Researcher: The surface this nanobody covers is a mostly helical patch on a transcriptional regulator from Bacillota, where acidic side chains lie beside an exposed tyrosine and an isoleucine.

The target is: MLDSQLHFLLLRCYNNTSRLVSQRTQKVGLLSGQPKILECLLDQDGRTPKELGLMCALDKSTITSLLAKMERQELVRRVTQDSDRRSVRIYLTDLGREKAYQVIEIFHDVDEMALQGLSQEERGALIQSLQSVLKSLEGITHA

The starting binder is: QVQLQESGGGLVQAGGSLRLSCAASGNISSLLYVGWYRQAPGKEREFVAAILSKGSTYYADSVKGRFTISRDNAKNTVYLQMNSLKPEDTAVYYCASPNSGYWGQGTQVTVSS

The predicted pose of the binder on its target:
Amino acid sequence: MLDSQLHFLLLRCYNNTSRLVSQRTQKVGLLSGQPKILECLLDQDGRTPKELGLMCALDKSTITSLLAKMERQELVRRVTQDSDRRSVRIYLTDLGREKAYQVIEIFHDVDEMALQGLSQEERGALIQSLQSVLKSLEGITHA
Amino acid sequence: QVQLQESGGGLVQAGGSLRLSCAASGNISSLLYVGWYRQAPGKEREFVAAILSKGSTYYADSVKGRFTISRDNAKNTVYLQMNSLKPEDTAVYYCASPNSGYWGQGTQVTVSS
Repeated sequence: MLDSQLHFLLLRCYNNTSRLVSQRTQKVGLLSGQPKILECLLDQDGRTPKELGLMCALDKSTITSLLAKMERQELVRRVTQDSDRRSVRIYLTDLGREKAYQVIEIFHDVDEMALQGLSQEERGALIQSLQSVLKSLEGITHA
Repeated sequence: QVQLQESGGGLVQAGGSLRLSCAASGNISSLLYVGWYRQAPGKEREFVAAILSKGSTYYADSVKGRFTISRDNAKNTVYLQMNSLKPEDTAVYYCASPNSGYWGQGTQVTVSS
């Protein structure tokens, strides 16, 4: 049965949560890919485009295109370091920070909808199991 | 409508601590977030910390590990605990929910060396 296999459950859970998130982020004026970048910059502002690409699992061309559009939307600003014009850091604007807060609350709401049928103990066990799976996968992909 | 009022500012020596309070006239938990912002003379206002309606907290890099934002819904108040203060922290501190258009009047914090 497909619905008892890890790879199928991961695909279906991801696709369904992504749809719920996109429906909500679209209403606050955000495009695909932008919520991830906003979340990453809330975690640590002033990241380079390369760091953002690695953290958000986006290739170089995708991150470059997304950041250009976000700058035009006044969600982020670029700061060039004096010693190297090619070394830029990306910062949230006030508008970008406010949009990032909306994103965080949307993620929380979608997570709650997905988990509503589970007790707190079941939620804890699920998170621990997924963290163990992620650790195993990261150990392989970095080898 | 919500009115925000800061208190707890003052003069403190470097290495010292202060606790700022932000009291609200309306239900503070109905706001998407409440934040602290600061402005030193001749500089642009900068973000310091925020607490979201569901409790997530965020900090500017310059204050991480030294400042703690918290909320008491029963008192309708947000706090900023500022430890290990530096002269660079000298500024007027504002409590705000800018997305909703609410700003306090500000409270002066002065850190002497």

Modeller: All the structures and outcomes we discuss come from computation, and none has been measured. Numbering is sequential along each chain, with no antibody scheme.

Researcher: In the binder's CDR2 loop, S53 hydrogen-bonds to target E105. In the model, does S53H tighten or loosen the complex?

Modeller: It loosens the modelled complex greatly, leaving no reliable pose. Histidine may be too bulky to sit where the small serine hydroxyl meets the glutamate. The starting design stays.

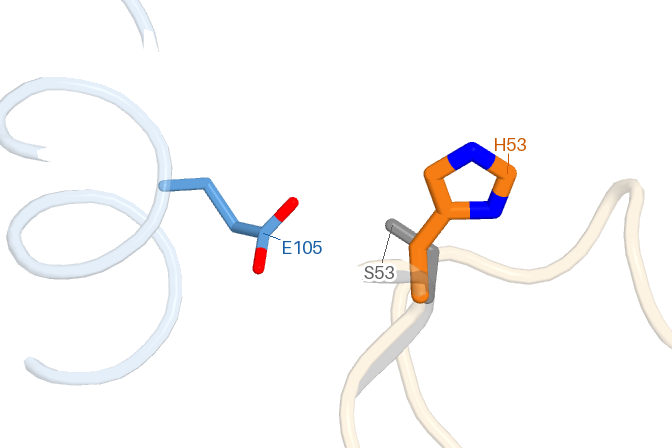
S53H near target E105, with the variant laid onto the earlier pose, the old side chain gray, the new one orange and the target blue. Each close-up shows one of several predicted models, with close polar atoms joined by dashes; the text counts only contacts that most of the models share.

Researcher: Next door, binder L52 rests against target Y101, I104 and E105. Is L52W worth it?

Modeller: Probably not; binding is predicted to fall sharply. The binder cannot be placed with confidence, so I can only infer that an indole overfills the space leucine occupies against the helix.

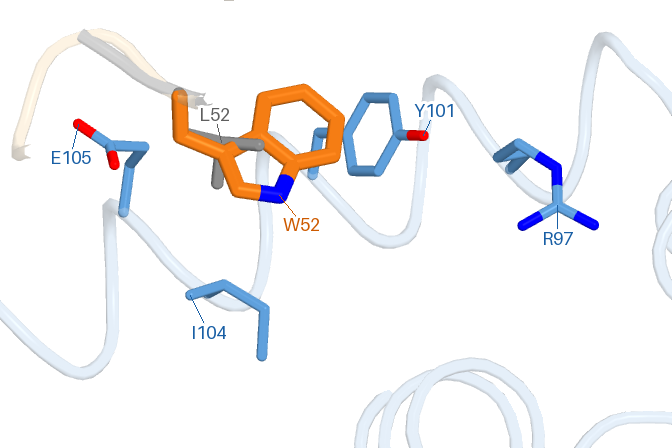
L52W laid onto the earlier pose, with target R97, Y101, I104 and E105.

Researcher: S53V also replaces the serine that bonds to target E105. Is it worth synthesizing if my goal is tighter binding?

Modeller: No, it is predicted to bind worse than the start, and its pose is uncertain. Valine is smaller than histidine but cannot hydrogen-bond through its side chain, so losing the hydroxyl may hurt both variants.

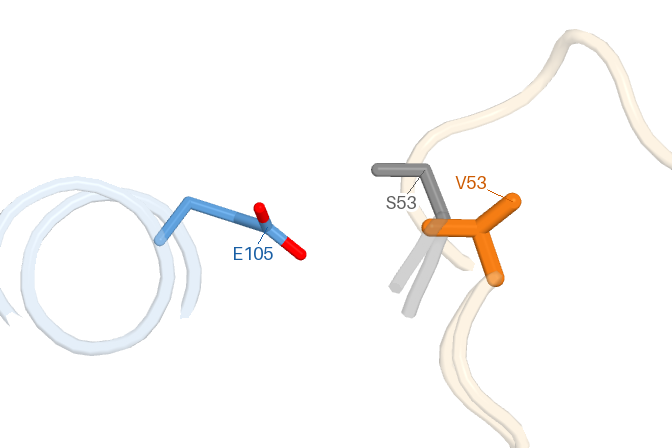
S53V beside target E105.

Researcher: In CDR3, binder N99 lies against target E98. How does N99R affect predicted affinity?

Modeller: Predicted affinity decreases. Arginine might seem a natural partner for glutamate, but no dependable pose emerges to show a salt bridge. Its length may be awkward here.

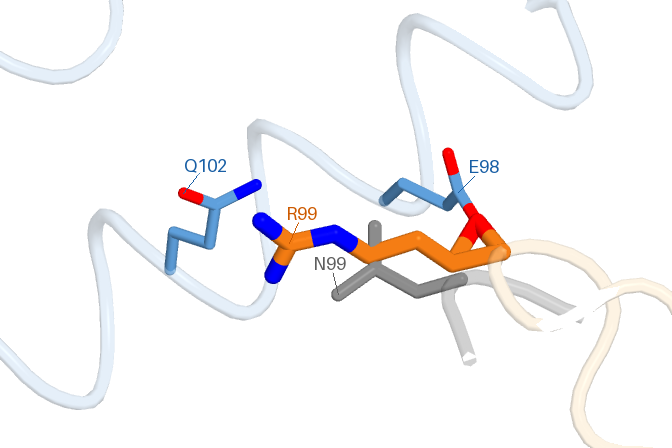
N99R with target E98 and Q102.

Researcher: Binder Y58, in CDR2, contacts target L42, Y101 and I104. Quick check on Y58N: gain, loss, or wash?

Modeller: A predicted wash. Asparagine still touches target L42 and Y101, loses I104, and adds hydrogen bonds to R97 and Y101. Those bonds plausibly compensate for the missing ring. The start remains the best design so far.

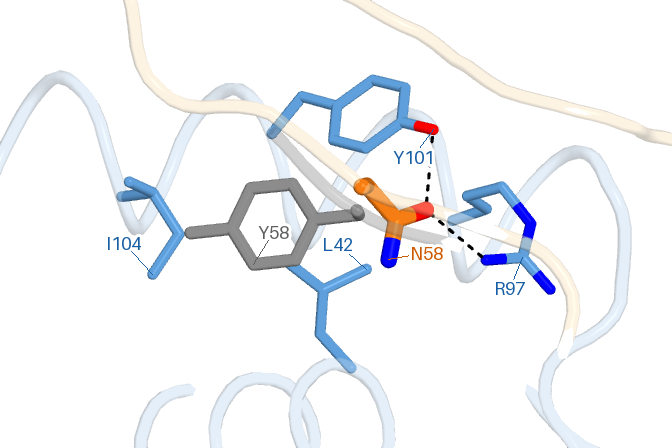
Y58N among target L42, R97, Y101 and I104.

Researcher: Binder P98, in CDR3, only grazes target E98. Tighter or looser after P98V?

Modeller: Tighter, in the prediction. Valine packs against target D94 and L95 and makes a backbone hydrogen bond with target E98. Unlike proline, it has a backbone NH and no ring constraining the loop, which may let CDR3 settle against the helix.

The pose also shifts. In the binder's framework, Y37 now meets target D94, E44 forms a salt bridge with target R77, and F47 reaches target Y101. Meanwhile, binder Y33 loses its hydrogen bond to target E98, binder A50 leaves target Y101, and binder L52 leaves target I104. The gain may reflect this whole rearrangement. P98V is carried forward.

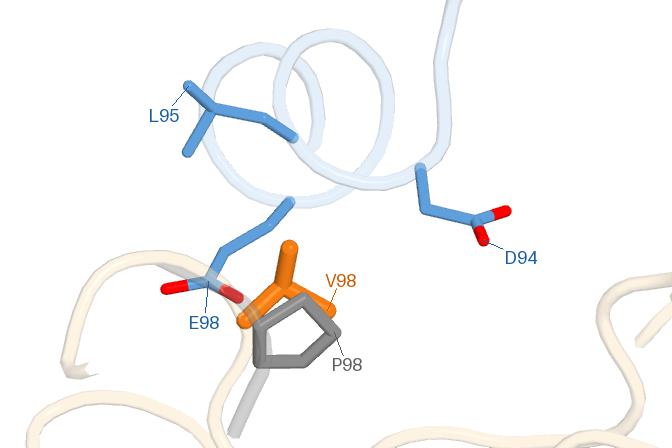
P98V with target D94, L95 and E98, the old binder laid onto the new pose.

Researcher: In that design, binder Y58 sits against target Y101 and I104. Does Y58R tighten or loosen the modelled complex?

Modeller: It loosens it severely, and the model finds no convincing placement. A flexible, charged side chain probably makes a poor cover for those largely nonpolar neighbours.

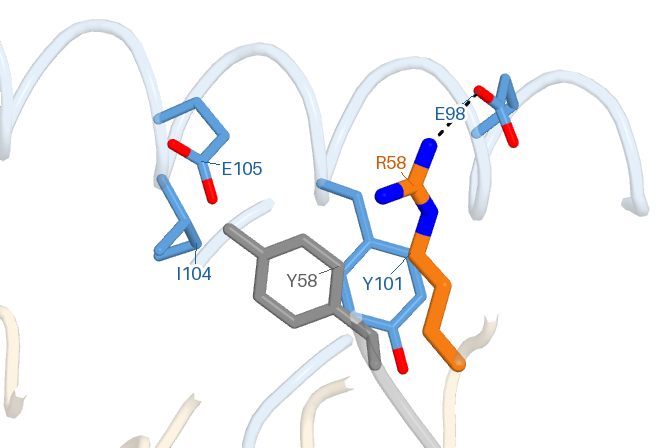
Y58R with target E98, Y101, I104 and E105.

Researcher: I'm thinking about Y33D in CDR1, where the tyrosine still leans on target E98. Worth it?

Modeller: Probably not; a large drop in binding is predicted, with no trustworthy pose. Aspartate removes the broad ring and would bring negative charge close to a glutamate. Either could contribute.

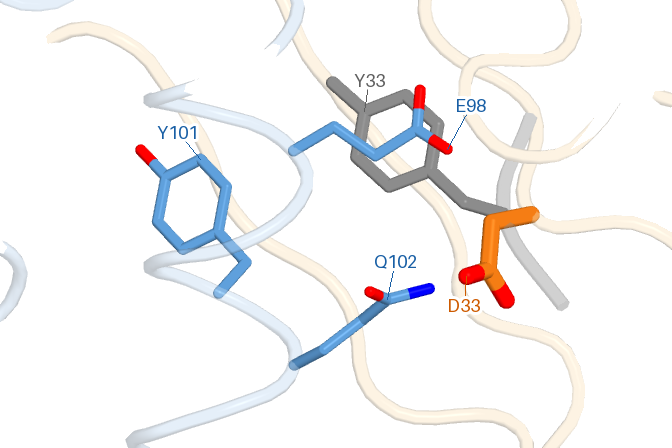
Y33D laid onto the earlier pose, with target E98, Y101 and Q102.

Researcher: Binder Y59, in CDR2, just brushes target Y101. Is Y59W worth making for tighter binding?

Modeller: Probably not; computed binding looks about the same. Tryptophan also makes only glancing contact with target Y101, so its extra surface apparently goes unused. The swap is not kept.

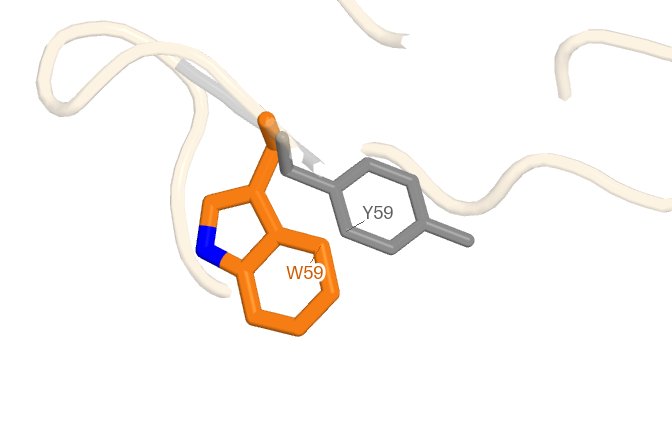
Y59W, with no target residue near enough to draw.

Researcher: Y33N puts a neutral amide in place of the binder ring that contacts target E98. What is the effect on affinity?

Modeller: Predicted affinity decreases steeply, and the binding pose is unresolved. Since asparagine is uncharged, repulsion alone is unlikely to explain the aspartate result. Loss of the tyrosine is the common factor.

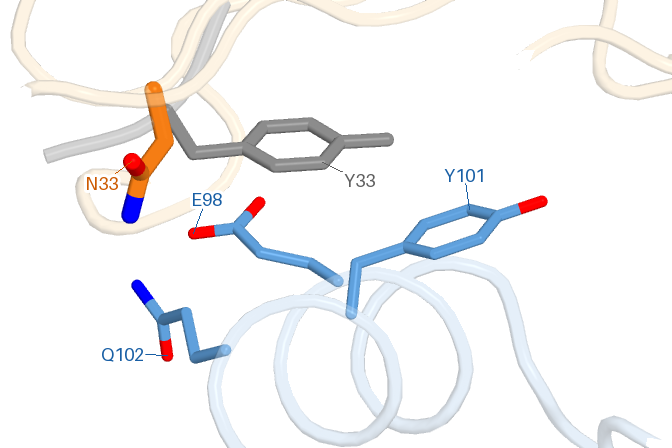
Y33N laid onto the earlier pose, with target E98, Y101 and Q102.

Researcher: Y58F removes the hydroxyl from the binder ring lying on target Y101 and I104. Gain, loss, or wash?

Modeller: A predicted gain. Phenylalanine keeps both contacts. Elsewhere, binder S56 comes against target E105, while the salt bridge from binder E44 to target R77 disappears. A plain hydrocarbon ring may suit this nonpolar spot better, though the contacts don't settle the cause. The best design so far now carries P98V and Y58F.

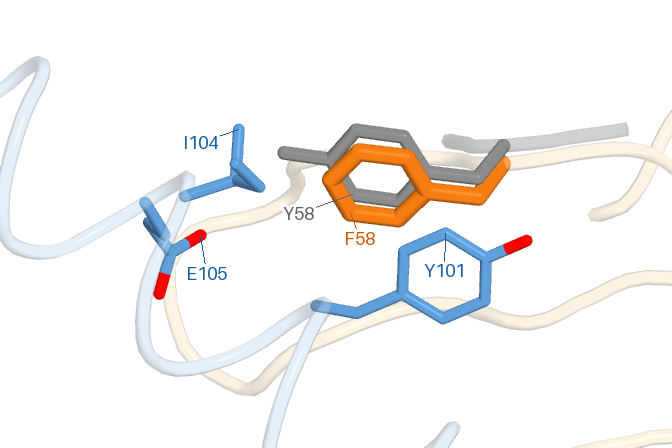
Y58F with target Y101, I104 and E105.

Researcher: On that background, Y33H offers a different ring where binder tyrosine meets target E98. Tighter or looser?

Modeller: Much looser in the model, with no settled pose. Aromatic character alone seems insufficient. Histidine, asparagine and aspartate are all smaller and more polar than tyrosine, which suggests that its reach and broad face matter.

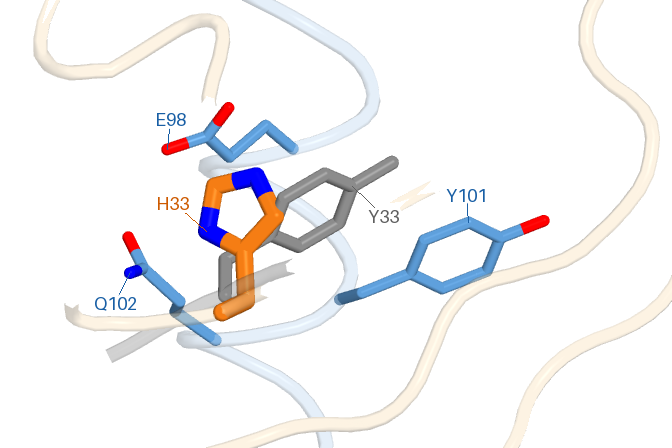
Y33H laid onto the earlier pose, with target E98, Y101 and Q102.

Researcher: Binder F58 covers target Y101 and I104. In the model, does F58G tighten or loosen the complex?

Modeller: It loosens the predicted complex drastically, and the binder's position becomes uncertain. Glycine offers neither the ring's packing nor the side-chain hydrogen bonds that asparagine made in the earlier pose, so presumably nothing makes up the loss.

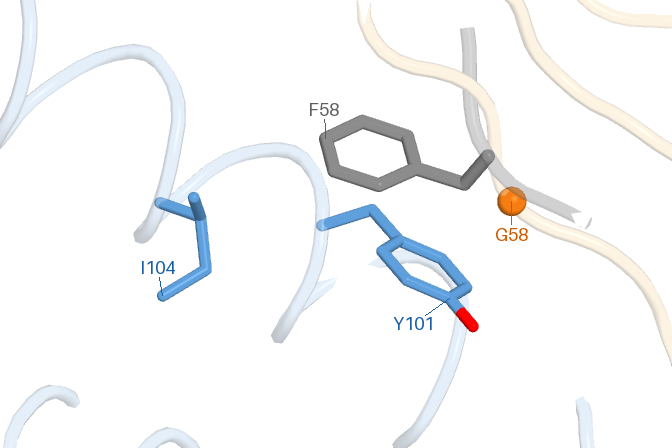
F58G beside target Y101 and I104.

Researcher: Binder L52 now touches target Y101, Q102 and E105. Is the swap to its isomer, L52I, worth it?

Modeller: Probably not; binding is predicted to fall. Isoleucine keeps target Y101 and E105 but misses Q102, and binder S56 no longer packs against target E105. Branching closer to the backbone probably fits this stretch of helix less well.

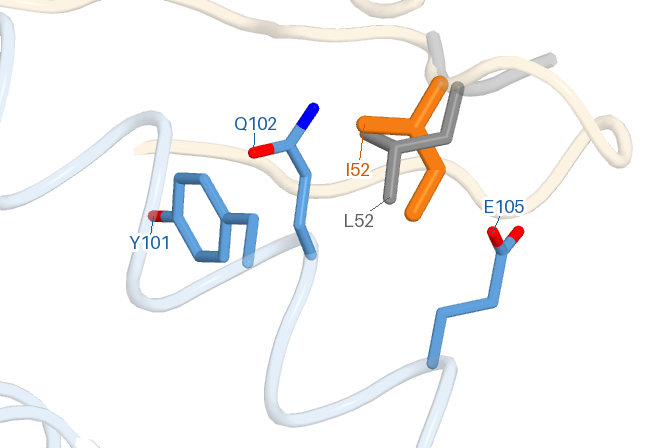
L52I with target Y101, Q102 and E105.

Researcher: Binder V98 nestles against target D94 and L95, with a backbone hydrogen bond to target E98. Is V98W worth synthesizing?

Modeller: No, it is expected to bind far worse than the best design so far, and no credible pose remains. A spot that accepts compact valine in place of proline may have no room for tryptophan.

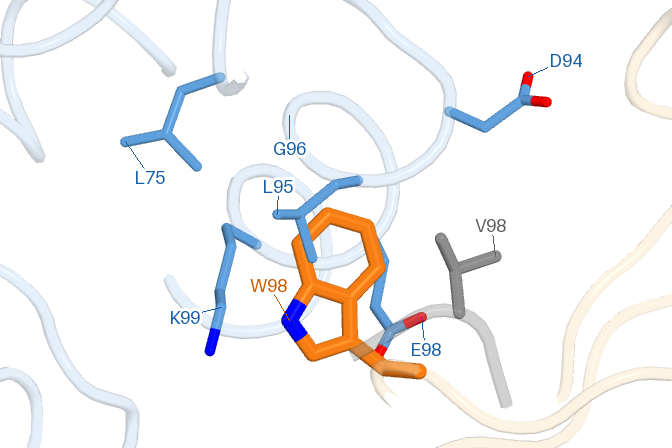
V98W laid onto the earlier pose, with target L75, D94, L95, G96, E98 and K99.

Researcher: Binder G55, in CDR2, has only marginal contact with target E105. How would you evaluate G55T?

Modeller: Computed affinity decreases greatly, without a reliable pose. So slight a contact doesn't explain that. Glycine can adopt backbone angles that threonine resists, so the swap may distort the CDR2 turn.

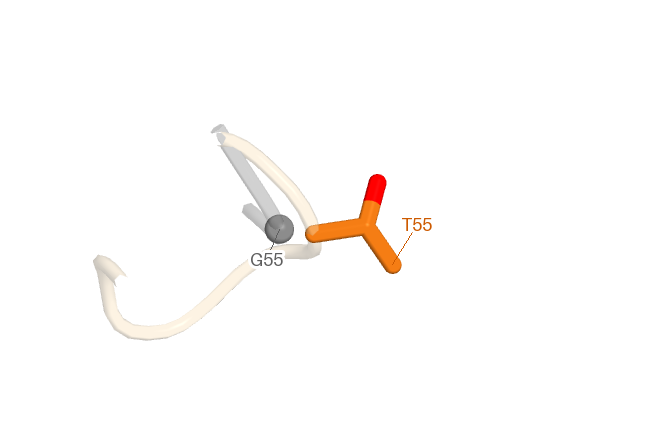
G55T laid onto the earlier pose, with no target residue near enough to draw.

Researcher: L52M changes the binder leucine lying against target Y101, Q102 and E105. Gain, loss, or wash?

Modeller: A predicted loss. Methionine reaches the same residues, but the packing of binder S56 on target E105 is lost, as with isoleucine. Taken with tryptophan, this suggests that leucine's particular shape matters beyond its hydrophobicity, perhaps by positioning the surrounding loop.

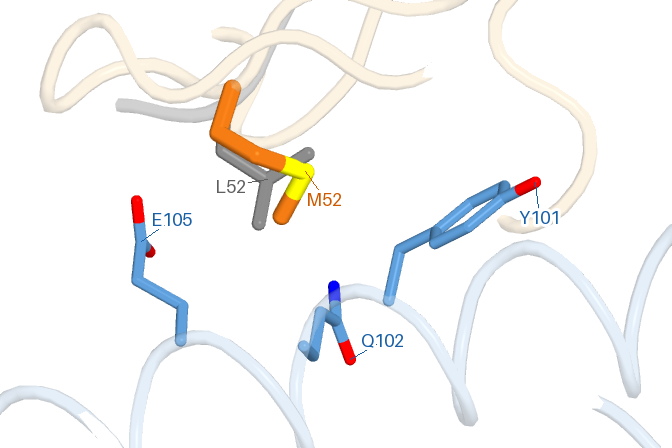
L52M with target Y101, Q102 and E105.

Researcher: Binder S97, in CDR3, hardly reaches target E98. Tighter or looser after S97G?

Modeller: Far looser, by prediction, and the model cannot place the binder confidently. Direct contacts offer little explanation. Glycine might make the loop too flexible to hold neighbouring V98 and N99 against the target.

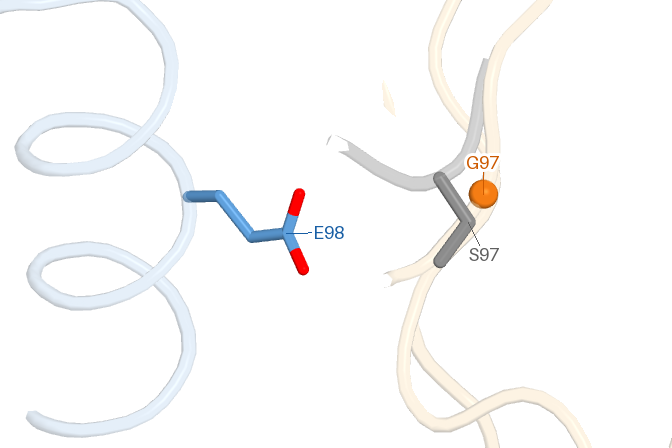
S97G laid onto the earlier pose, with target E98.

Researcher: Which design is best overall?

Modeller: The one carrying P98V and Y58F. It is predicted to bind far better than the start, although confidence in its modelled interface is only moderate.

Its sequence is: QVQLQESGGGLVQAGGSLRLSCAASGNISSLLYVGWYRQAPGKEREFVAAILSKGSTFYADSVKGRFTISRDNAKNTVYLQMNSLKPEDTAVYYCASVNSGYWGQGTQVTVSS

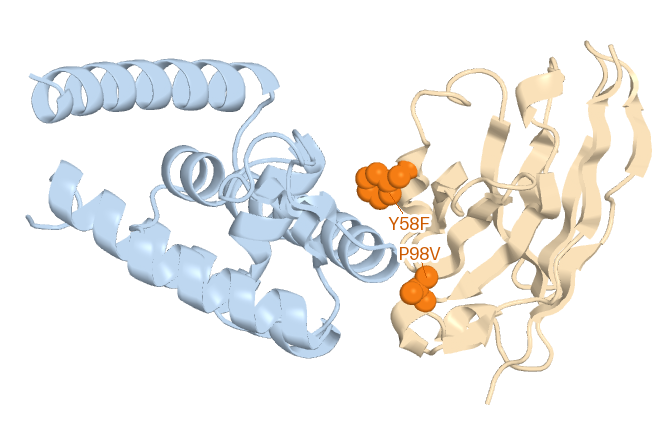
The whole final complex, with the target pale blue, the binder pale orange and the side chains changed by P98V and Y58F as orange spheres.

Researcher: So what does this target want from a binder?

Modeller: The predictions favor well-fitted nonpolar side chains around target Y101. Binder F58 covers it along with I104, binder L52 spans it with Q102 and E105, and framework F47 meets it and R97. Phenylalanine does best of the residues tried at binder position 58, and leucine at 52.

Near target D94, L95 and E98, they favor compact valine at binder position 98 and the full tyrosine at 33. Binder V98 and N99 both make backbone hydrogen bonds with target E98. N99 also touches target L95 and hydrogen-bonds to target K99, while binder Y37 rests on target D94.

Polar partners meet the acidic side chains in the final model. Binder R45 pairs with target D94, binder K54 pairs with target D109, and binder S56 hydrogen-bonds to target E105, though no swap tests those positions.

On the binder, the predictions argue against tryptophan at 52 or 98, arginine at 58 or 99, smaller polar residues at 33, histidine or valine at 53, and glycine at 58 or 97. They also favor keeping G55 and S97, which scarcely meet the target but may shape the loops that do.